A tyrosine on a helix, with a leucine from a loop nearby, marks the site on this target, a GH-E family nuclease from Capnocytophaga. The binder is a nanobody, numbered sequentially along its chain. All structures and binding effects here are computed, and none has been checked by experiment.

Target: MDLLGLTRGKRVKDLPKNLQRRPKWRKETKDYLYENSEKTEDGKYISAKTGNPIEPGDEIIGHQNQSWREYQEATENQNKTRREVIDDYNDLSNLGFEDKRESSSDGGKYRGYEH

Starting nanobody: DVQLVESGGGLVQAGGSLRLSCAASGFTFYVADMYWGRQAPGKGREWVSGISVIGGDTAYASSVKGRFTISRDNAKNTLYLQMNNLKPEDTALYYCVKAKGPLRGGELDLSKAEYWGQGTQVTVSS

Predicted starting complex, target first:
């Protein structure tokens, strides 16, 4: 039912206050990904989007299953506290490395789009 | 300081159910793989179940698979073990365990355990 009350393309200012600002990555989230993500034999991280090796320095953290924009628009998230939003943003099951040259880092771009 | 505080144990008849909880503090819970272990009277410690961070993967000792379910609530820093169809051989002191590194398919290498809780007693009568 609540899904039907939220249409695609809502402006950020129309969202609940707790969903308006994009959270920052916690240090522990970043440290975990750098320490535990799959690497090639020569030490390059692997793009979760394409499977290609990422040149050092080009890796960025991206949401894999639900982008920030999709999260903001989802009916099930409209009543979350700010702490819950930050916890969800840092949910390691929804994170992986992406190559900044292959993907948009400006949050909520569809995976199939390029800049 | 790392603290792991188990609860939910007790005396139960065979076929019954219990849910164990482990309250965790002193470390960043959501980046840690977590485990349950147990020690039956007169026996060594054994691995029961594990739950990973990445992928949400779970693993179980063959003796409990299909009967026990591990879960976690990262918002509450709590680890759970739902135990169904309990048997007298499940009688043991059950421990919440924090281990180094990610879960590695199959069974947990207990040498990787960093911290063990005090344990909660589960006693299953026939």
């Amino acid at each position: 039912m609540d899904l039907l009350g939220l249409t695609r393309g809502k402006r950020v200012k129309d969202l609940p206050k707790n969903l308006q600002r994009r959270p920052k990555w916690r240090k522990e989230t970043k440290d975990y990904l750098y320490e535990n993500s799959e690497k090639t034999e020569d030490g390059k991280y692997i793009s979760a989007k394409t499977g290609n090796p990422i040149e050092p320095g080009d890796e960025i953290i991206g949401h894999q299953n639900q982008s920030w924009r999709e999260y903001q628009e989802a009916t099930e998230n409209q009543n979350k506290t700010r702490r819950e939003v930050i916890d969800d943003y840092n949910d390691l099951s929804n994170l992986g490395f992406e190559d900044k040259r292959e993907s948009s880092s400006d949050g909520g771009k569809y995976r199939g789009y390029e800049h | 300081d790392v603290q792991l505080v188990e609860s939910g144990g007790g005396l139960v008849q065979a076929g019954g159910s219990l849910r164990l909880s482990c309250a965790a503090s002193g470390f960043t819970f959501y980046v840690a793989d977590m485990y349950w272990g147990r020690q039956a009277p007169g026996k060594g410690r054994e691995w029961v179940s594990g739950i990973s961070v990445i992928g949400g993967d779970t693993a179980y000792a063959s003796s409990v698979k299909g009967r026990f379910t591990i879960s976690r609530d990262n918002a509450k820093n709590t680890l759970y073990l739902q135990m169904n169809n309990l048997k007298p051989e499940d009688t043991a002191l059950y421990y919440c365990v924090k281990a180094k590194g990610p879960l590695r398919g199959g069974e947990l290498d207990l040498s990787k355990a960093e911290y063990w809780g005090q344990g909660t007693q589960v006693t299953v009568s026939s």

At the outset, the binder's CDR1 loop meets target E28, T29, Y32 (that tyrosine) and L92, while CDR2 rests against Y32 and L92. Each step is made from the baseline, the best design so far, and compared with it.

Binder D33, in CDR1, only grazes target Y32. Where does D33→L land relative to the baseline?

Prediction: Far below it. The model finds no reliable placement for the variant. Leucine may be too bulky or too nonpolar here, though so faint an original contact explains little.

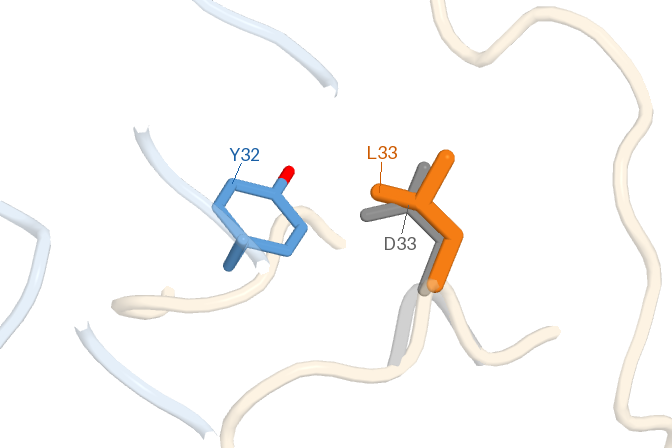
D33→L overlaid on the earlier pose beside target Y32, with the old side chain gray, the new one orange and the target blue. Each close-up shows one of several predicted models, with close polar atoms joined by dashes; only those that persist from model to model count as bonds in the text.

Binder T28 leans on target E28, and binder V31 on target E28, Y32 and L92. Do T28→N and V31→A together raise binding?

Prediction: They don't; they lower it sharply, leaving the pose uncertain. Alanine probably removes useful nonpolar packing, but the two substitutions cannot be judged separately.

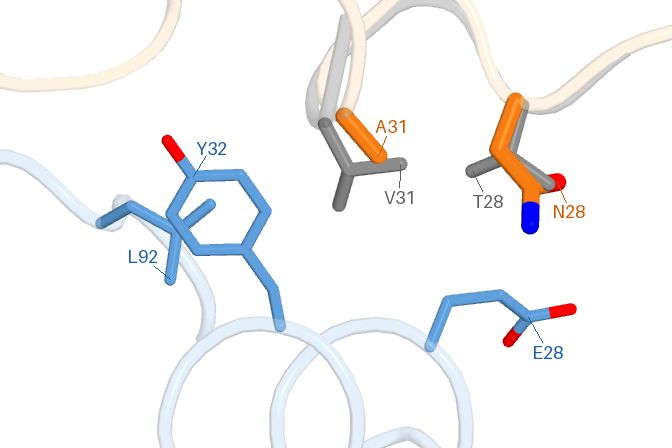
T28→N and V31→A overlaid on the earlier pose, with target E28, Y32 and L92.

Binder G55, in CDR2, brushes target S93. What's the likely effect of G55→Q?

Prediction: Likely a gain in binding, and this becomes the baseline. Glutamine itself only skims target L92 and S93, but binder D33 now settles against target Y32, and binder P102 against target N36. Replacing flexible glycine may steady the loop and seat the whole binder better.

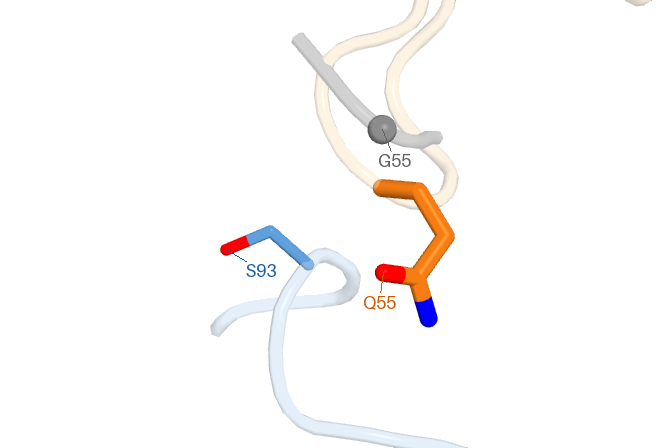
G55→Q with target S93.

Binder Y30 lies against target R26, N90 and L92 and hydrogen-bonds to T29, including its backbone. Binder I54 rests on target Y32. Would Y30→N with I54→H be a gain or a loss?

Prediction: A large loss, with no dependable pose. Both substitutions trade hydrophobic surface for a more polar group, and either could be responsible.

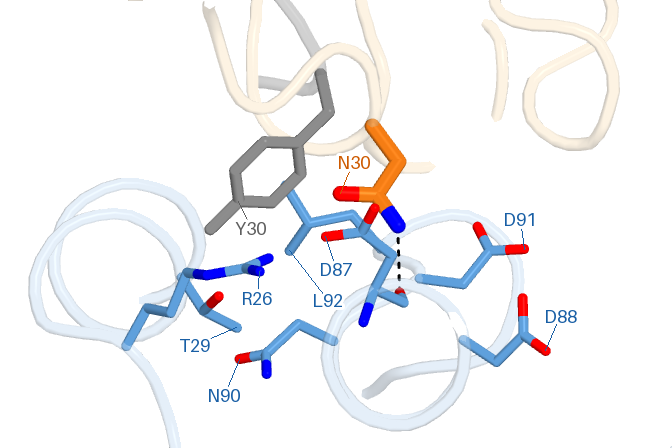
Y30→N among target residues including R26, T29, N90 and L92.

Is binding enhanced by Y30→K, which replaces that same tyrosine between target R26, T29, N90 and L92?

Prediction: No, greatly diminished. Lysine finds no lasting partner and the binder shifts. Binder F27 and V31 pick up contacts with target E35, D31 and N36, while binder T28 leaves target E28 and binder V31 and V53 leave target L92. The tyrosine appears to hold the original orientation.

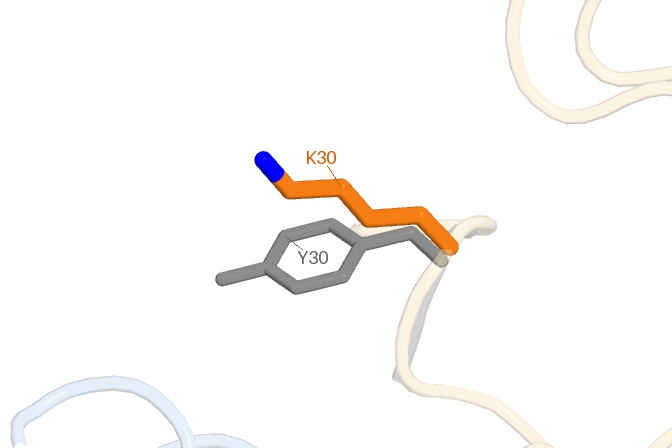
Y30→K, with the old binder overlaid on the new pose and no target residue close enough to draw.

Binder P102, in CDR3, sits against target N36, and binder Y30 still bonds to target T29. Where does Y30→N with P102→L land relative to the baseline?

Prediction: Far below it, without a trustworthy pose. Losing the tyrosine's contacts could be enough, so this step says little about leucine itself.

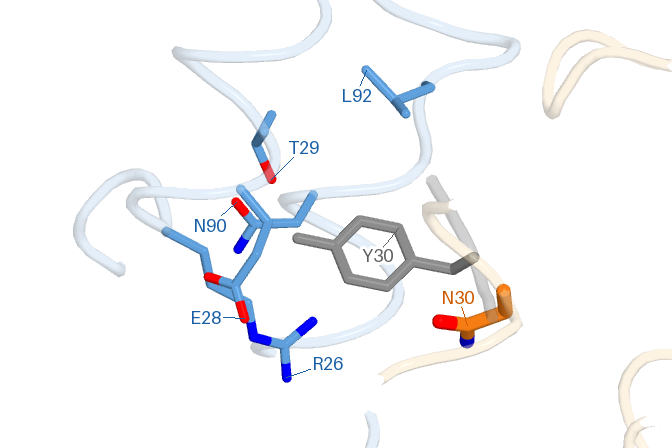
Y30→N with target R26, E28, T29, N90 and L92.

Does Y30→W, putting another aromatic in place of the ring that meets target R26, T29, N90 and L92, raise binding?

Prediction: It doesn't; it lowers it steeply, and no clear pose emerges. Tryptophan is larger and lacks the hydroxyl, which suggests that aromatic character alone is not enough.

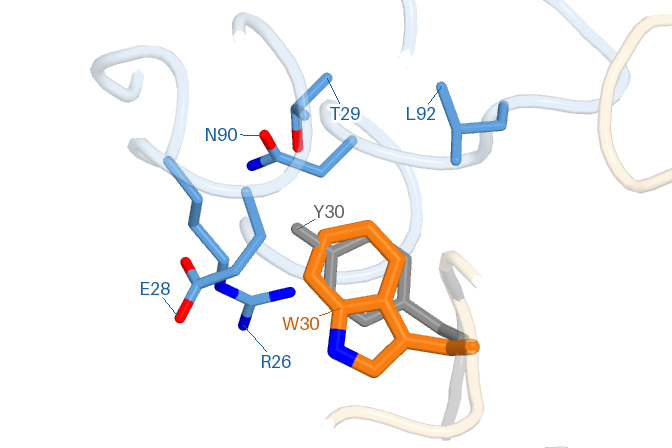
Y30→W with target R26, E28, T29, N90 and L92.

Binder Q55 lightly contacts target L92 and S93. What's the likely effect of Q55→R?

Prediction: Likely a large loss in binding. The variant cannot be placed with confidence. Arginine's length or positive charge may be unwelcome, but glutamine's faint contacts do not account for such a drop.

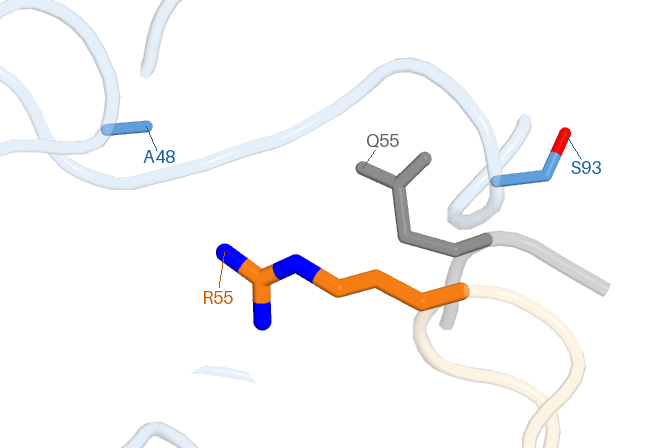
Q55→R with target A48 and S93.

In this baseline, binder D33 both presses against target Y32 and hydrogen-bonds to it. Would D33→Y be a gain or a loss?

Prediction: A large loss, again with an unresolved pose. Tyrosine, like leucine, is bigger than aspartate and uncharged, so the position probably needs a compact hydrogen-bond acceptor.

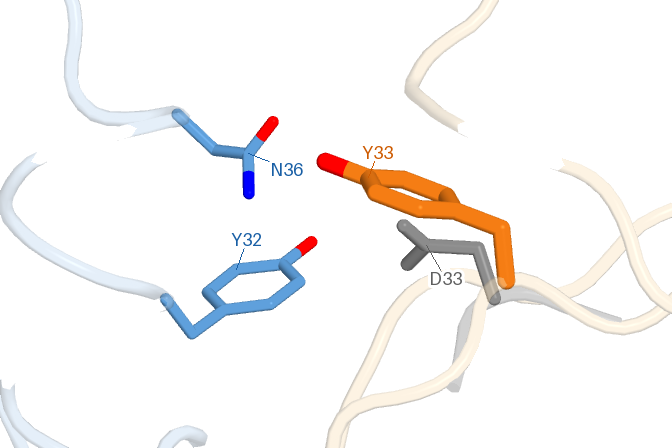
D33→Y overlaid on the earlier pose, with target Y32 and N36.

Binder I54 rests on target Y32, while binder L108, in CDR3, has no consistent contact with the target. Is binding enhanced by I54→L with L108→V?

Prediction: Yes, enhanced, and both substitutions join the baseline. L54 still meets target Y32, and V108 stays out of contact. Leucine's different branching might fit better, but the contacts do not show which substitution helps.

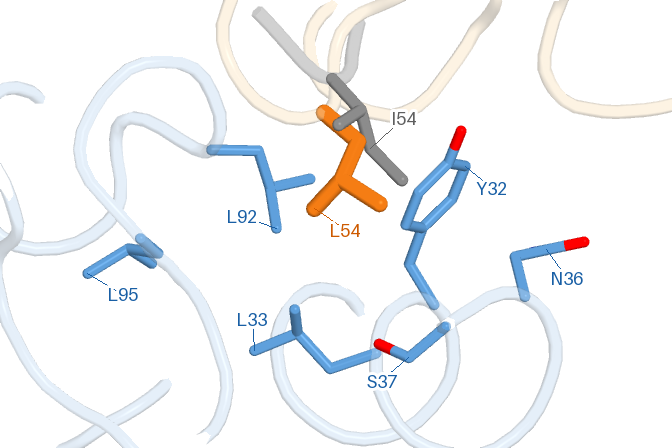
I54→L among target residues including Y32, L33, L92 and L95.

Binder Y30 now touches target R26 and L92 and keeps its hydrogen bonds to T29. Where does Y30→N on its own land relative to the baseline?

Prediction: Far below it, with no convincing pose, so this substitution needs no partner to do harm. Asparagine can form hydrogen bonds but presumably lacks the reach and flat packing surface of tyrosine.

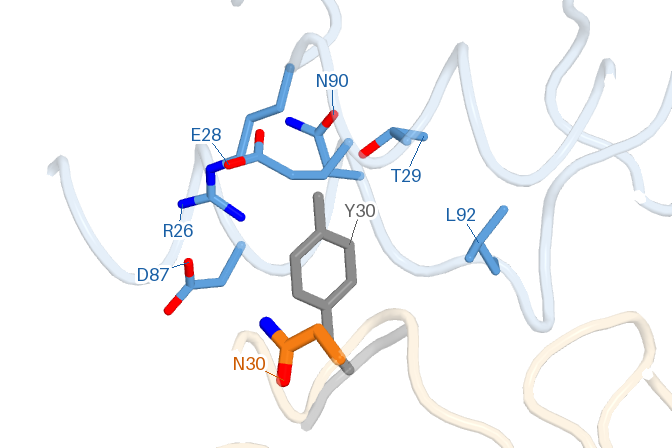
Y30→N among target residues including R26, T29 and L92.

Binder L54 lies on target Y32, and binder Q55 skims target L92, S93 and L95. Do L54→V and Q55→D together raise binding?

Prediction: They don't; they lower it. V54 leaves target Y32 and only brushes S93. D55 makes a backbone hydrogen bond to target S93 but comes close to the negative charge of target D91. Binder D33 also loses its hold on target Y32. Shortened reach and charge repulsion are both plausible causes.

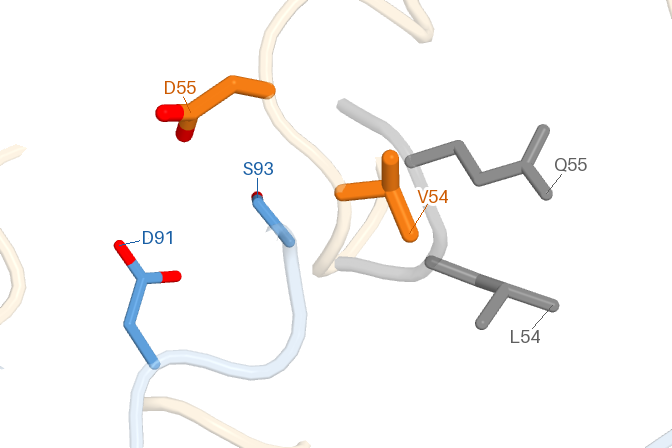
L54→V and Q55→D, with the old binder overlaid on the new pose, near target D91 and S93.

Binder P102 sits against target N36. What's the likely effect of P102→L alone?

Prediction: Likely a large loss in binding. Leucine makes only glancing contact with target Y32 and N36. Binder Y30 loses its bond to the backbone of target T29, and binder D33 its packing against target Y32. Proline's rigid ring may shape CDR3 so that the other loops can seat.

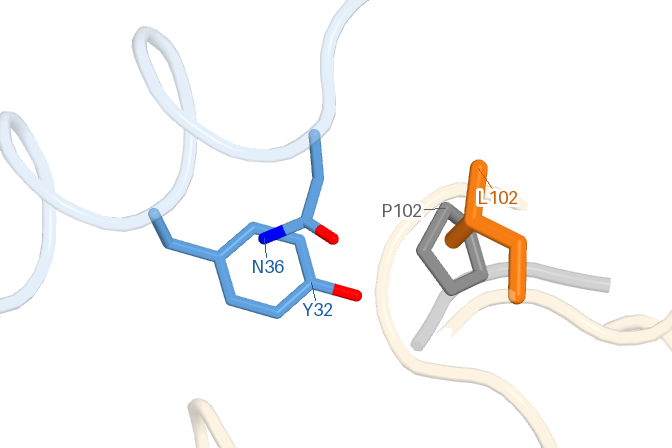
P102→L with target Y32 and N36.

Would P102→F, replacing that same proline beside target N36, be a gain or a loss?

Prediction: A large loss. Phenylalanine keeps no stable contact, binder D33 stops packing against target Y32, and binder V53 loses its backbone hydrogen bond with target S93. As with leucine, extra bulk and a looser backbone seem to unsettle the wider interface.

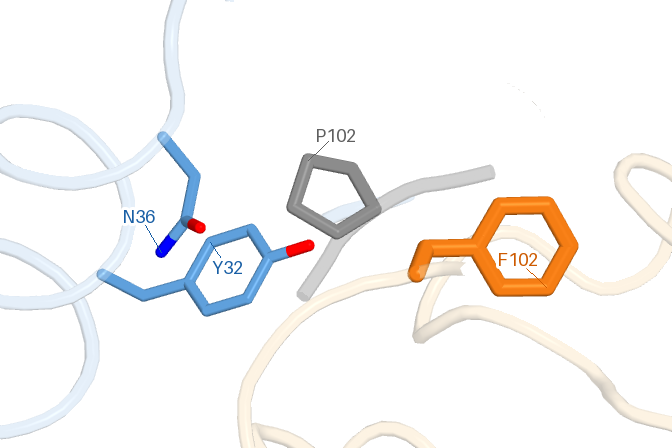
P102→F with target Y32 and N36.

Binder S52, in CDR2, makes no persistent contact with the target. Is binding enhanced by S52→D?

Prediction: Yes, enhanced, and the substitution is kept. Aspartate stays out of contact too, so the contacts offer no explanation. An effect on loop shape or longer-range electrostatics is possible.

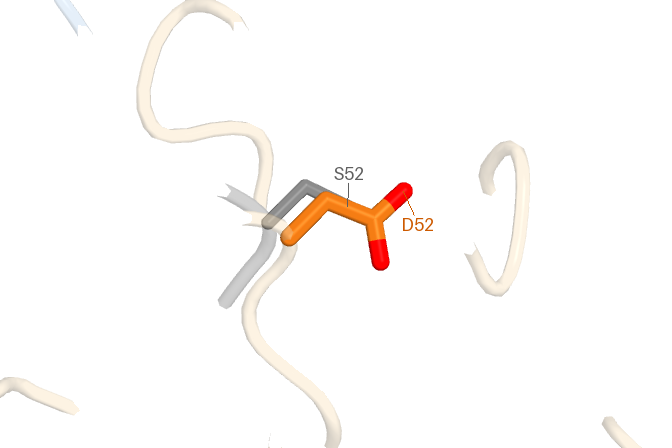
S52→D, with no target residue close enough to draw.

That last variant is the best overall, carrying S52→D, I54→L, G55→Q and L108→V. It is predicted to bind far better than the starting nanobody, with moderate confidence in the modeled interface.

Final nanobody: DVQLVESGGGLVQAGGSLRLSCAASGFTFYVADMYWGRQAPGKGREWVSGIDVLQGDTAYASSVKGRFTISRDNAKNTLYLQMNNLKPEDTALYYCVKAKGPLRGGEVDLSKAEYWGQGTQVTVSS

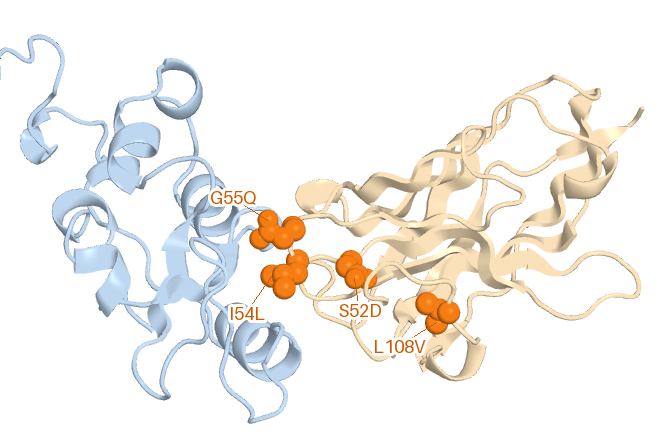
The final complex, with the target pale blue, the binder pale orange and the side chains that differ from the start as orange spheres.

The predictions favor a binder that gathers around target Y32 and L92. Binder V31 and V53 supply compact nonpolar packing against both, and binder D33 hydrogen-bonds to Y32. Binder position 30 favors tyrosine, which lies against target R26 and L92 while bonding to T29, and binder T28 covers target E28.

In CDR2, the backbones of V53 and Q55 bond to those of target S93 and L92, and neutral glutamine is the preferred residue among those tried at 55. D52, L54 and V108 belong to the favored design, though none has a clear target contact in its final model. In CDR3, rigid P102 rests on target N36, while R104 bonds to that residue's backbone.

The predictions argue against replacing binder Y30, even with tryptophan, and against bulky side chains at binder positions 33 and 102. They also disfavor arginine at 55 and, less certainly, an acid there near target D91 or smaller residues at 31 and 54.